Reading an antibody interface with a GIY-YIG domain protein

The starting design is an antibody Fv, a paired heavy and light variable domain, modelled against a GIY-YIG domain-containing protein from the Patescibacteria group. All structures and binding effects here come from computation, not measurement.

Target sequence: MEGCVYILNTANGNKYIGSTINIERRYNEHAAGKVFSTKNKLPVTLIAFRKFSDVREAAMWEKKYKRSHGQLERDLKKGILVLTPQSKLRPDALPAGQSPLGGARP

Starting design: VH: EVQLQESGPSLVKPSQTLSLTCSVTGDSVARGVWSWIRKFPGNKLEYMGYIGNFNYTLYHPSLKSRISITRDTSKNQHYLQLSSVTTEDTATYYCANGVLDYWGEGTLVTVSA VL: DIVLTQSPATLSVTPGDSVSLSCRASQSVGDFLHWYQQKSHESPRLLIKYASTLVSGIPSRFSGSGSGTDFTLSINSVETEDFGMYFCQQDKGTTDTFGGGTKLEIK

Backbone model:
């Protein structure tokens, strides 16, 4: 079963890290205020995700990123996570051209 | 201030498709979650479904075979289509945002021969 | 579907009275329970979100309590503009549901 780690910006400027088997459904659950951990931090914006062929590995990496913000920042800079268009307007996420230059999906 | 307004026909014949438009000002339909709710005679409210980010849609299971929610970001509108209507679909139809704190004024749709 | 049962169906009160409206869920919804007011010919108005959080701009005479399956909306010293319908709504599952409503009317 495939899985995904995803990163949201929340209204208070913090990052939220989660994992899911269906990123489109889960993001919209957050956006609709249906997730306990983010319901009071709306709006949220999906800024990056990382796909895995095994959902158990996605869950493991969710825990790793939660325990190590430095690991997350390094993996964002290395292009290991796919950046969304909104994230490349953030000066603290990655240089503006990196996602288009790397051929990654937006 | 987010504002929503429903528009469309007030009378629809059985077996036809009900089509409604929600016009939104003060926010963009290109992002977030946009919902449809209806109120039957007798004050029963039913959540019908939404369209959200990445055009993801979620529909009430009882409506899934007949409902379509879409949007046009250039007009800042989202739409409800409900096919094969019967008199039991007579209701006031509301559009709303995803957390249901902004609602349109509602539009009564009567299904009658 | 999670069934929300509201009671009583109708409350007849005099302005100045304090009242409590009940909503019971058929299974736990945690704190994913919200309260709406709907006056005649108006759309629903969100009063309380997540069981007990008063929405900005709503008078402080409104309060909510409960979690899990049993929830209460309280109005302290009812005012004339408070008469109308009150609905609870849950969004814990993938299928949102509403209660049948309580009509608050003048005695």

Binder residues carry H: for the heavy chain or L: for the light chain, and unprefixed residues belong to the target. Numbering runs sequentially along each chain and follows no antibody scheme.

The heavy chain lies along a target helix. H:Tyr56 covers Glu24, Arg25 and Asn28, while H:Asn53 hydrogen-bonds to Asn28 and rests against Tyr27. H:Phe54 meets Tyr27 and the strand residue Leu46. H:Val33 touches Asn28 and Ala31, H:Tyr50 touches Asn28, and H:Val99 touches Ala32.

The light chain holds the loop that follows the helix. L:Phe32 nestles against Lys34, Val35, Phe36 and Lys39, and L:Tyr50 hydrogen-bonds to the Gly33 backbone while leaning on Lys39. L:Asp91 lies against Lys34. Salt bridges join L:Asp31 to Lys39 and L:Asp96 to Lys34.

Round 1. Good or bad for predicted binding: L:Asp31→Ser / L:Phe32→Tyr / L:Asp91→Asn?

Result: Good, by a large margin. The pose shifts, and L:Asn91 in CDR-L3 hydrogen-bonds to the backbones of Ala32 and Gly33, with a further backbone hydrogen bond to Lys34. L:Gly93 also gains one to Lys34. In CDR-L1, L:Ser31 gives up the salt bridge and has no steady partner, while L:Tyr32 keeps Lys34 and Lys39, loses Val35 and bonds to the Phe36 backbone. The new hydrogen bonds plausibly outweigh the lost ion pair, though this round cannot divide the credit. All three replacements carry forward as the best design so far.

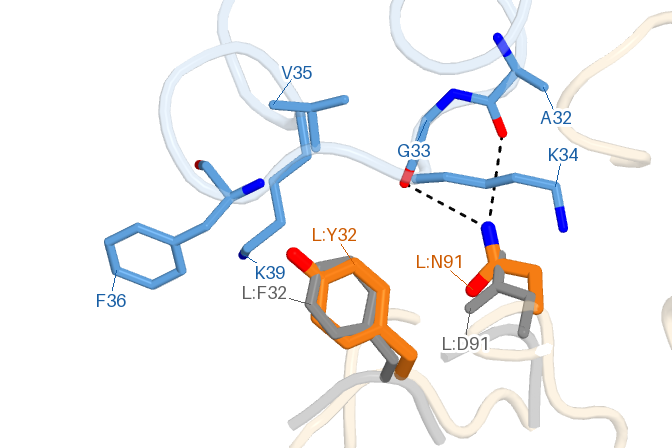
L:Phe32→Tyr and L:Asp91→Asn beside target residues Ala32 to Phe36 and Lys39, with old side chains gray, new ones orange and the target's residues blue. Here and below, any dashes link polar atoms that lie close in one sampled model; some don't hold up in repeat predictions, and the text doesn't count them.

Round 2. Is the L:Asn91→Arg variant predicted to bind more strongly than the best design so far?

Result: No, far more weakly. Arginine keeps a hydrogen bond to the Ala32 backbone but loses those to Gly33 and Lys34, and it brings a positive charge close to Lys34. L:Tyr32 also loses its hold on the loop. Repulsion and extra bulk probably outweigh the new contacts of H:Val33 with Ala32 and L:Tyr50 with Phe36. L:Asn91 stays.

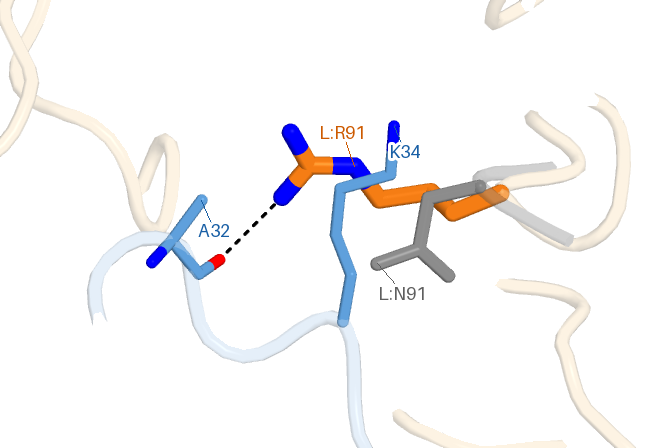
L:Asn91→Arg near Ala32 and Lys34, with the old binder laid onto the new pose.

Round 3. What is the predicted binding outcome of H:Tyr56→Arg?

Result: A large reduction. At this CDR-H2 position, arginine still lies against Glu24 and Arg25 and even forms a salt bridge with Glu24, which H:Phe54 now touches too. However, it no longer covers Asn28, and L:Asn91 loses its bond to Gly33. An exposed ion pair seems a poor substitute for a broad ring lying across the helix. The tyrosine is kept.

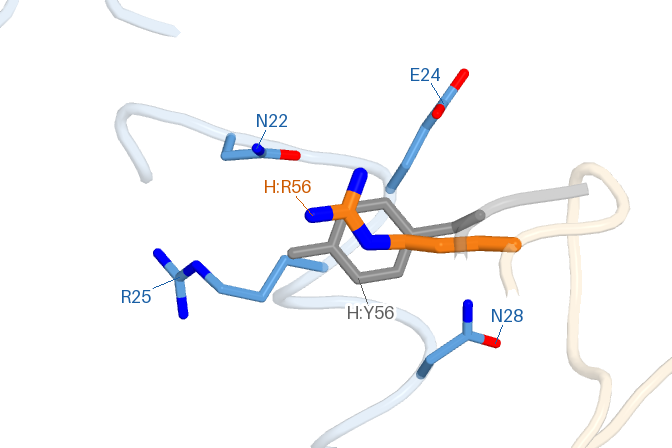
H:Tyr56→Arg with Asn22, Glu24, Arg25 and Asn28.

Round 4. Suppose someone swaps in H:Gly52→Ala / H:Phe54→Arg / L:Tyr32→Arg. Would that be an upgrade for predicted binding?

Result: No, a large downgrade, and the set is dropped. The model cannot place this variant reliably, so only the old contacts offer clues. H:Gly52 only grazes Asn28, H:Phe54 supplies a ring against Tyr27 and Leu46, and L:Tyr32 sits against two lysines. Arginine could be unwelcome at either aromatic site, but no single replacement can be blamed.

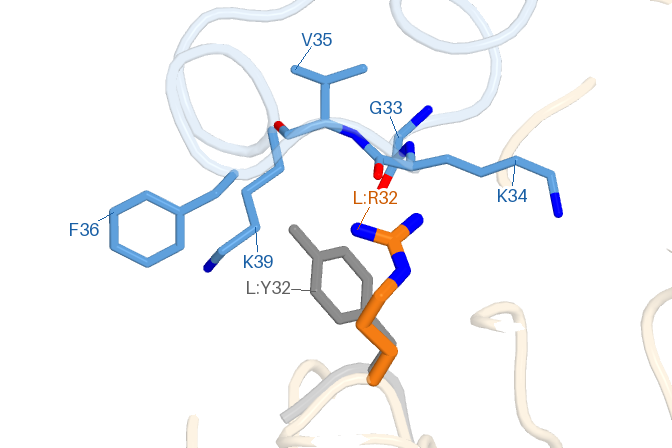
L:Tyr32→Arg beside Gly33 to Phe36 and Lys39, with the variant laid onto the earlier design's pose.

Round 5. Is L:Asn91→Asp good or bad for predicted binding?

Result: Very bad, with no dependable pose. This reverses one replacement from round 1 and shows that the asparagine matters in this design. Aspartate is nearly the same size and might seem a natural partner for Lys34, but it cannot donate side-chain hydrogen bonds. The backbone carbonyls of Ala32 and Gly33 probably need the donor that the amide provides. L:Asn91 remains.

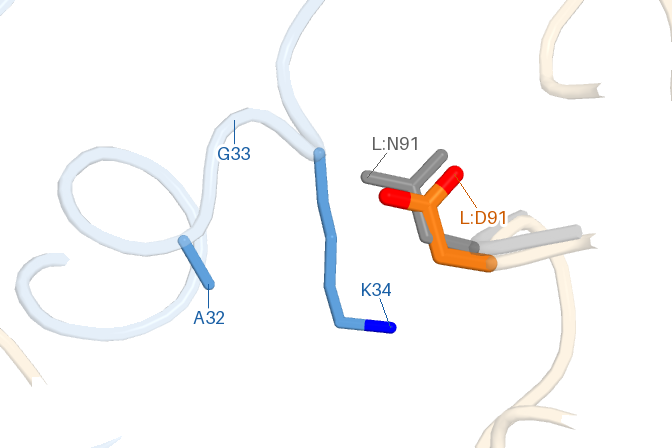
L:Asn91→Asp with Ala32, Gly33 and Lys34, the variant laid onto the earlier design's pose.

Round 6. Is the H:Phe54→Leu / H:Tyr56→Arg / L:Tyr32→His variant expected to be a stronger binder than the best design so far?

Result: No, much weaker, and its position on the target is uncertain. Leucine removes the ring facing Tyr27, and histidine offers the loop a smaller, more polar ring. H:Tyr56→Arg is already costly alone, so the other two cannot be judged here. None is retained.

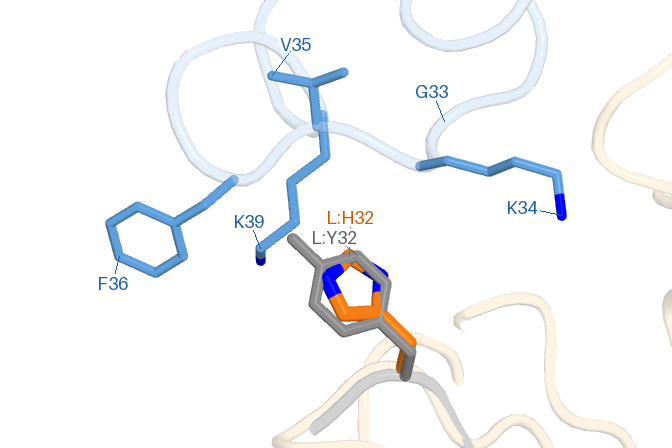
L:Tyr32→His near Gly33 to Phe36 and Lys39, with the variant laid onto the earlier design's pose.

Round 7. What does the model predict for binding with L:Tyr32→Glu?

Result: A large reduction, with no trustworthy placement of the binder. A negative charge near Lys34 and Lys39 looks attractive, but lysines also have long hydrocarbon stems that can lie against a ring. Glutamate offers little such surface, which may explain the loss. The best design so far is unchanged.

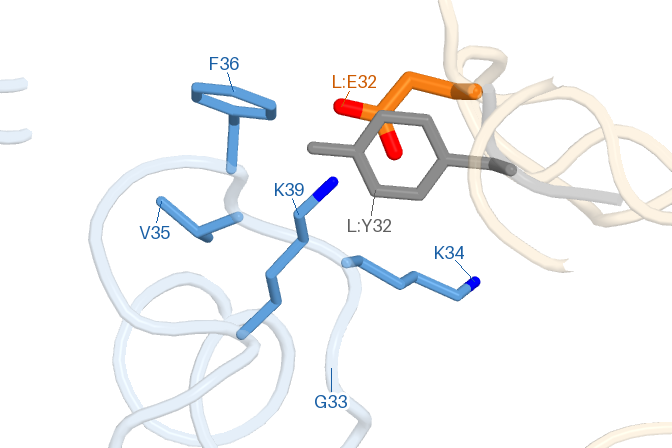
L:Tyr32→Glu with Gly33, Lys34, Val35, Phe36 and Lys39.

Round 8. Suppose H:Tyr56→Glu is swapped in. Would predicted binding get an upgrade?

Result: No, a steep downgrade. Glutamate touches only Glu24, a like charge, and leaves Arg25 and Asn28 uncovered. The pose shifts, H:Phe54 picks up Glu24, and the bond from L:Asn91 to Gly33 disappears. With either charge faring poorly here, the missing ring is the likelier common cause. H:Tyr56 stays.

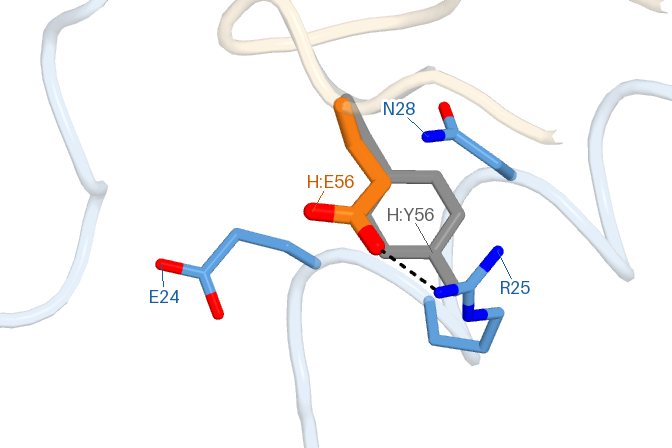
H:Tyr56→Glu against Glu24, Arg25 and Asn28, with the old binder laid onto the new pose.

Round 9. Good or bad for modelled binding: H:Tyr56→Asp / L:Tyr32→Trp / L:Tyr50→Phe?

Result: Bad, by a wide margin, and no reliable complex emerges. Aspartate removes the ring from the helix, tryptophan asks the loop to accept more bulk, and phenylalanine lacks the CDR-L2 hydroxyl that presumably bonds to Gly33. Any of these could contribute, and all are discarded.

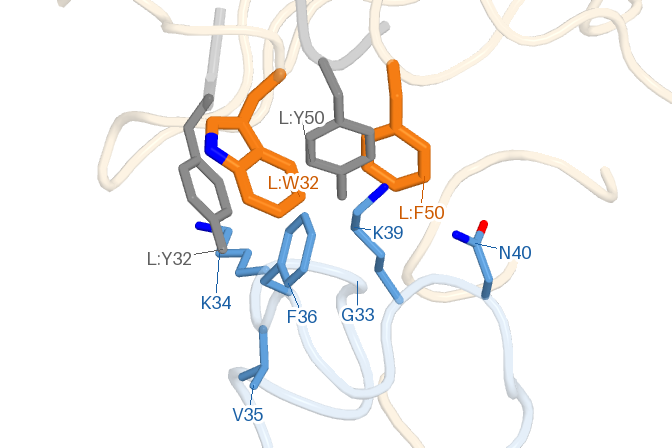
L:Tyr32→Trp and L:Tyr50→Phe beside Gly33 to Phe36, Lys39 and Asn40.

Round 10. Is the H:Tyr56→Asn variant predicted to be a stronger binder than the best design so far?

Result: No, weaker. Asparagine hydrogen-bonds to Asn28 but leaves Glu24 and Arg25. As the pose shifts, H:Asn53 loses one of its bonds to Asn28, H:Phe54 leaves Tyr27, and L:Asn91 lets go of Gly33. New contacts with the target's C-terminal region, from H:Glu1 and H:Gly26 to Leu94 and from H:Ser28 to Leu89, apparently do not compensate. The loss is milder than with arginine or glutamate, but tyrosine is kept.

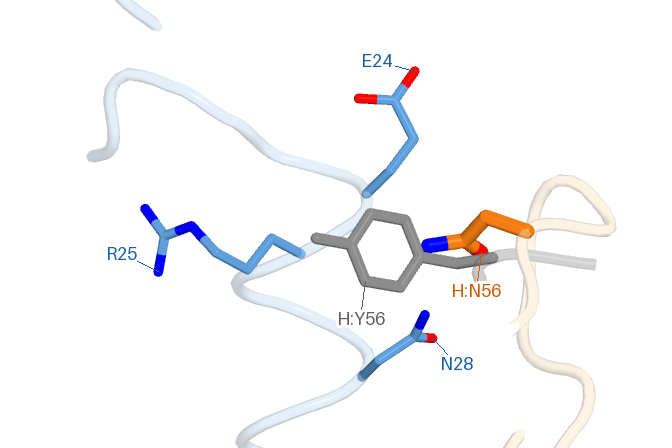
H:Tyr56→Asn with Glu24, Arg25 and Asn28.

Round 11. What is the computed binding outcome of H:Gly98→Glu / L:Tyr32→Gln / L:Tyr50→Asp?

Result: A large reduction, with the pose left unresolved. H:Gly98 in CDR-H3 just brushes Ala32, so glutamate may lack room there. The other replacements remove both rings that lean on Lys39. Their separate costs are unknown, and none carries forward.

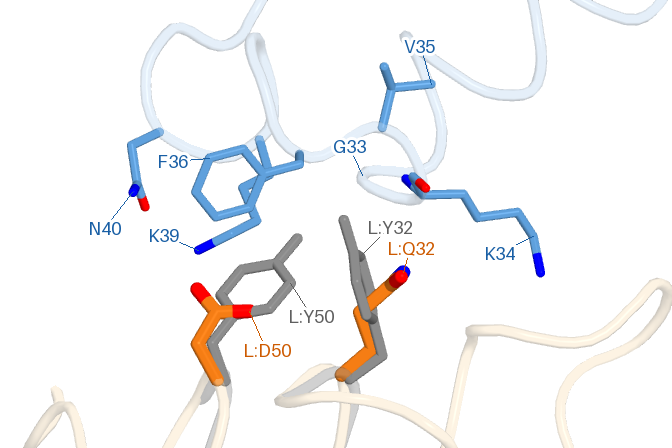
L:Tyr32→Gln and L:Tyr50→Asp near Gly33 to Phe36, Lys39 and Asn40, with the variant laid onto the earlier design's pose.

Round 12. Suppose someone swaps in L:Tyr32→Phe. Would that be a predicted upgrade for binding?

Result: Yes, an upgrade. The hydrogen bond to the Phe36 backbone goes, but the ring now fits against Val35 and Phe36 as well as both lysines. Broader nonpolar contact seems worth more here than that bond. This restores the starting residue, which suggests that the gain in round 1 owes nothing to the tyrosine. The variant becomes the best design so far.

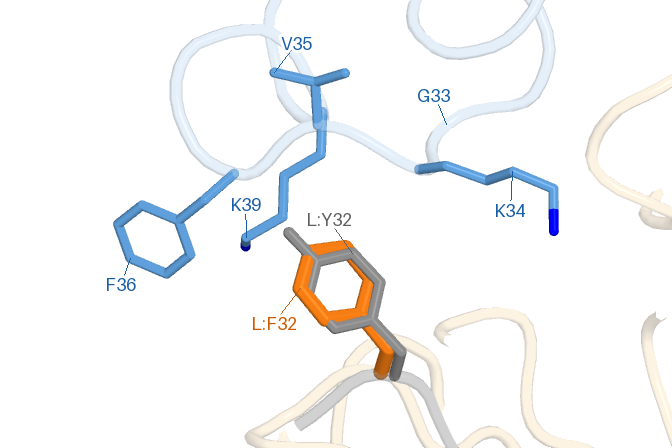
L:Tyr32→Phe with Gly33, Lys34, Val35, Phe36 and Lys39.

Round 13. Is H:Val33→Ile / H:Phe54→Trp / H:Tyr56→Trp good or bad for predicted binding?

Result: Bad, although the contacts spread. H:Ile33 in CDR-H1 adds Ala32, which H:Val99 loses. Where H:Phe54 touches only Tyr27 in the best design so far, H:Trp54 also reaches Glu24, Leu46 and Gln98 to Pro100, and bonds to the Gln98 backbone. H:Trp56 keeps the tyrosine's partners. The contacts do not readily explain the decline, and the set is left behind.

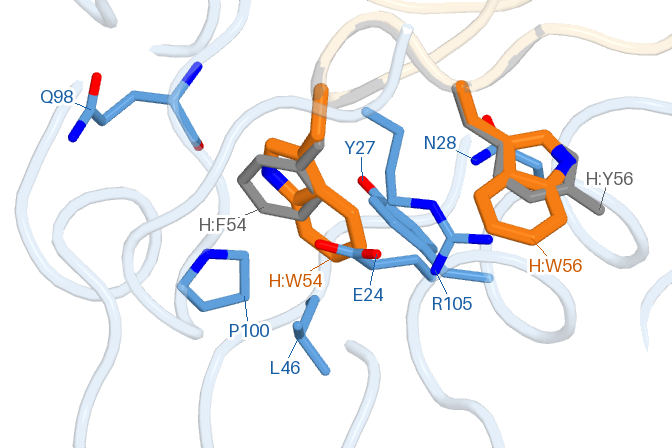
H:Phe54→Trp and H:Tyr56→Trp with Glu24, Tyr27, Asn28, Leu46, Gln98 and Pro100, the old binder laid onto the new pose.

Round 14. Is the H:Tyr56→Lys variant a stronger predicted binder than the best design so far?

Result: No, far weaker. Lysine only skims Glu24 and Asn28, loses Arg25 and forms no salt bridge. A thin, flexible chain apparently cannot cover the helix as the flat ring does. H:Tyr56 remains.

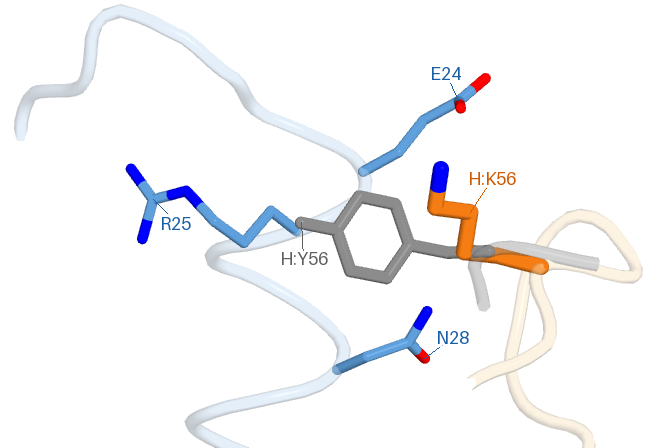
H:Tyr56→Lys beside Glu24, Arg25 and Asn28.

Round 15. What binding outcome is predicted for H:Asn53→Gln?

Result: A reduction. This CDR-H2 residue keeps Tyr27 and its backbone bond to Asn28, but the longer side chain bonds to Gln86 instead of Asn28. The pose shifts, bringing H:Ser28 to Leu89 and H:Arg31 to Thr45. Meanwhile H:Phe54 leaves Tyr27, L:Phe32 leaves Val35, and L:Asn91 sits less snugly against Lys34. The shorter amide seems to hold the binder in better register, and it is kept.

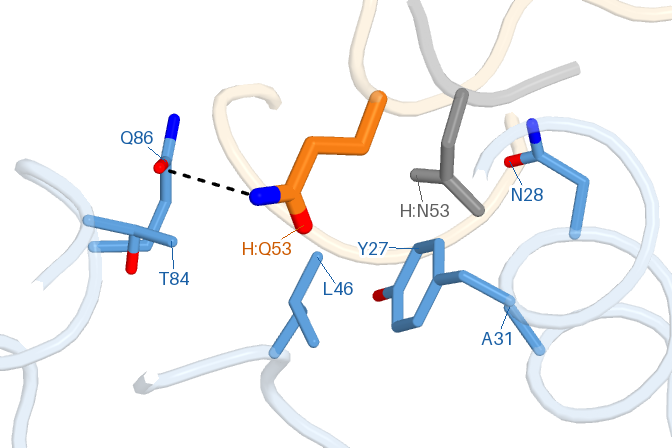
H:Asn53→Gln with Tyr27, Asn28, Ala31, Leu46, Thr84 and Gln86.

Round 16. Suppose H:Val33→Phe / H:Val99→Leu / L:Phe32→Leu is swapped in. Would modelled binding see an upgrade?

Result: No, a large downgrade, and the model settles on no convincing arrangement. The valines sit against the helix at Asn28, Ala31 and Ala32, where larger groups may not fit, and leucine takes the ring away from the loop. These effects cannot be separated, and the set is dropped.

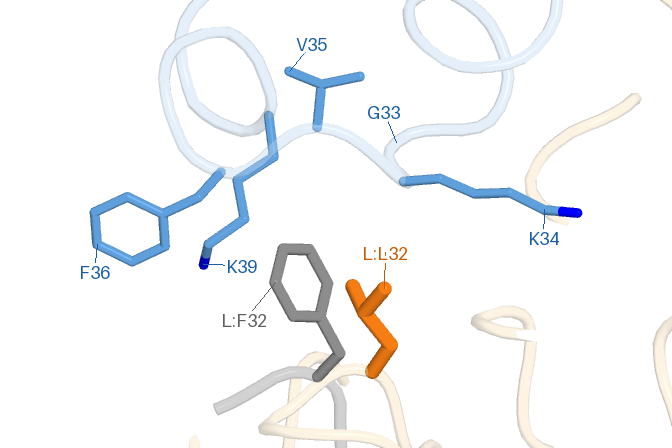
L:Phe32→Leu beside Gly33 to Phe36 and Lys39.

Round 17. Good or bad for predicted binding: H:Tyr50→Phe / H:Phe54→Ile / H:Tyr56→Val?

Result: Very bad, with no reliable binding geometry. In CDR-H2, H:Tyr50 loses its hydroxyl near Asn28, while branched side chains replace the rings facing Tyr27 and the Glu24, Arg25 and Asn28 patch. Hydrophobicity alone may not be enough on this helix, though no replacement is isolated. None carries forward.

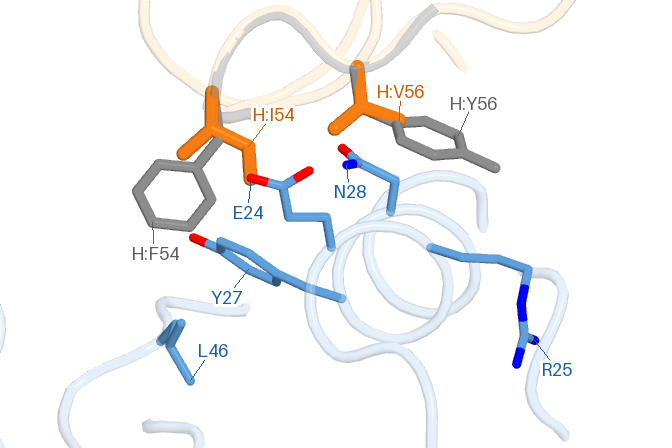
H:Phe54→Ile and H:Tyr56→Val with Glu24, Arg25, Tyr27, Asn28 and Leu46, the variant laid onto the earlier design's pose.

The best design overall comes from round 12 and differs from the start only by L:Asp31→Ser / L:Asp91→Asn. Its interface is modelled with confidence, and its predicted binding is far better than that of the starting design.

Final design: VH: EVQLQESGPSLVKPSQTLSLTCSVTGDSVARGVWSWIRKFPGNKLEYMGYIGNFNYTLYHPSLKSRISITRDTSKNQHYLQLSSVTTEDTATYYCANGVLDYWGEGTLVTVSA VL: DIVLTQSPATLSVTPGDSVSLSCRASQSVGSFLHWYQQKSHESPRLLIKYASTLVSGIPSRFSGSGSGTDFTLSINSVETEDFGMYFCQQNKGTTDTFGGGTKLEIK

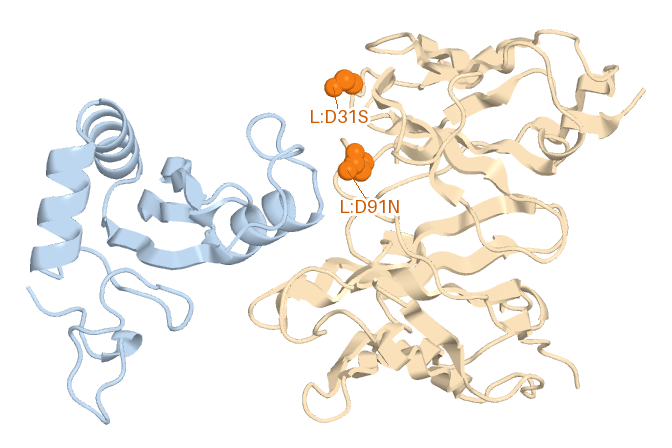
The whole final complex, with the target pale blue, the binder pale orange and the side chains that differ from the start as orange spheres.

On the target's loop, the predictions favor a small neutral hydrogen-bond donor, L:Asn91, facing the backbones of Ala32 and Gly33, and a nonpolar ring, L:Phe32, against Lys34, Val35, Phe36 and Lys39. L:Tyr50, L:Gly93 and the salt bridge from L:Asp96 to Lys34 complete this grip, though they are not tested individually. The best design does without a salt bridge to Lys39, but the separate effect of L:Ser31 is unknown.

On the helix, the predictions favor the broad ring of H:Tyr56 across Glu24, Arg25 and Asn28, and the short amide of H:Asn53 bonded to Asn28. H:Phe54, H:Tyr50, H:Val33 and H:Val99 fill out the surface, although their alternatives appear only in combinations. The predictions weigh against trading the rings at H:Tyr56 or L:Phe32 for charged side chains, placing either charge at L:Asn91, or lengthening H:Asn53. Extra contacts with the target's C-terminal region appear only in variants with weaker predicted binding, so the favored design stays close to the helix and its adjoining loop.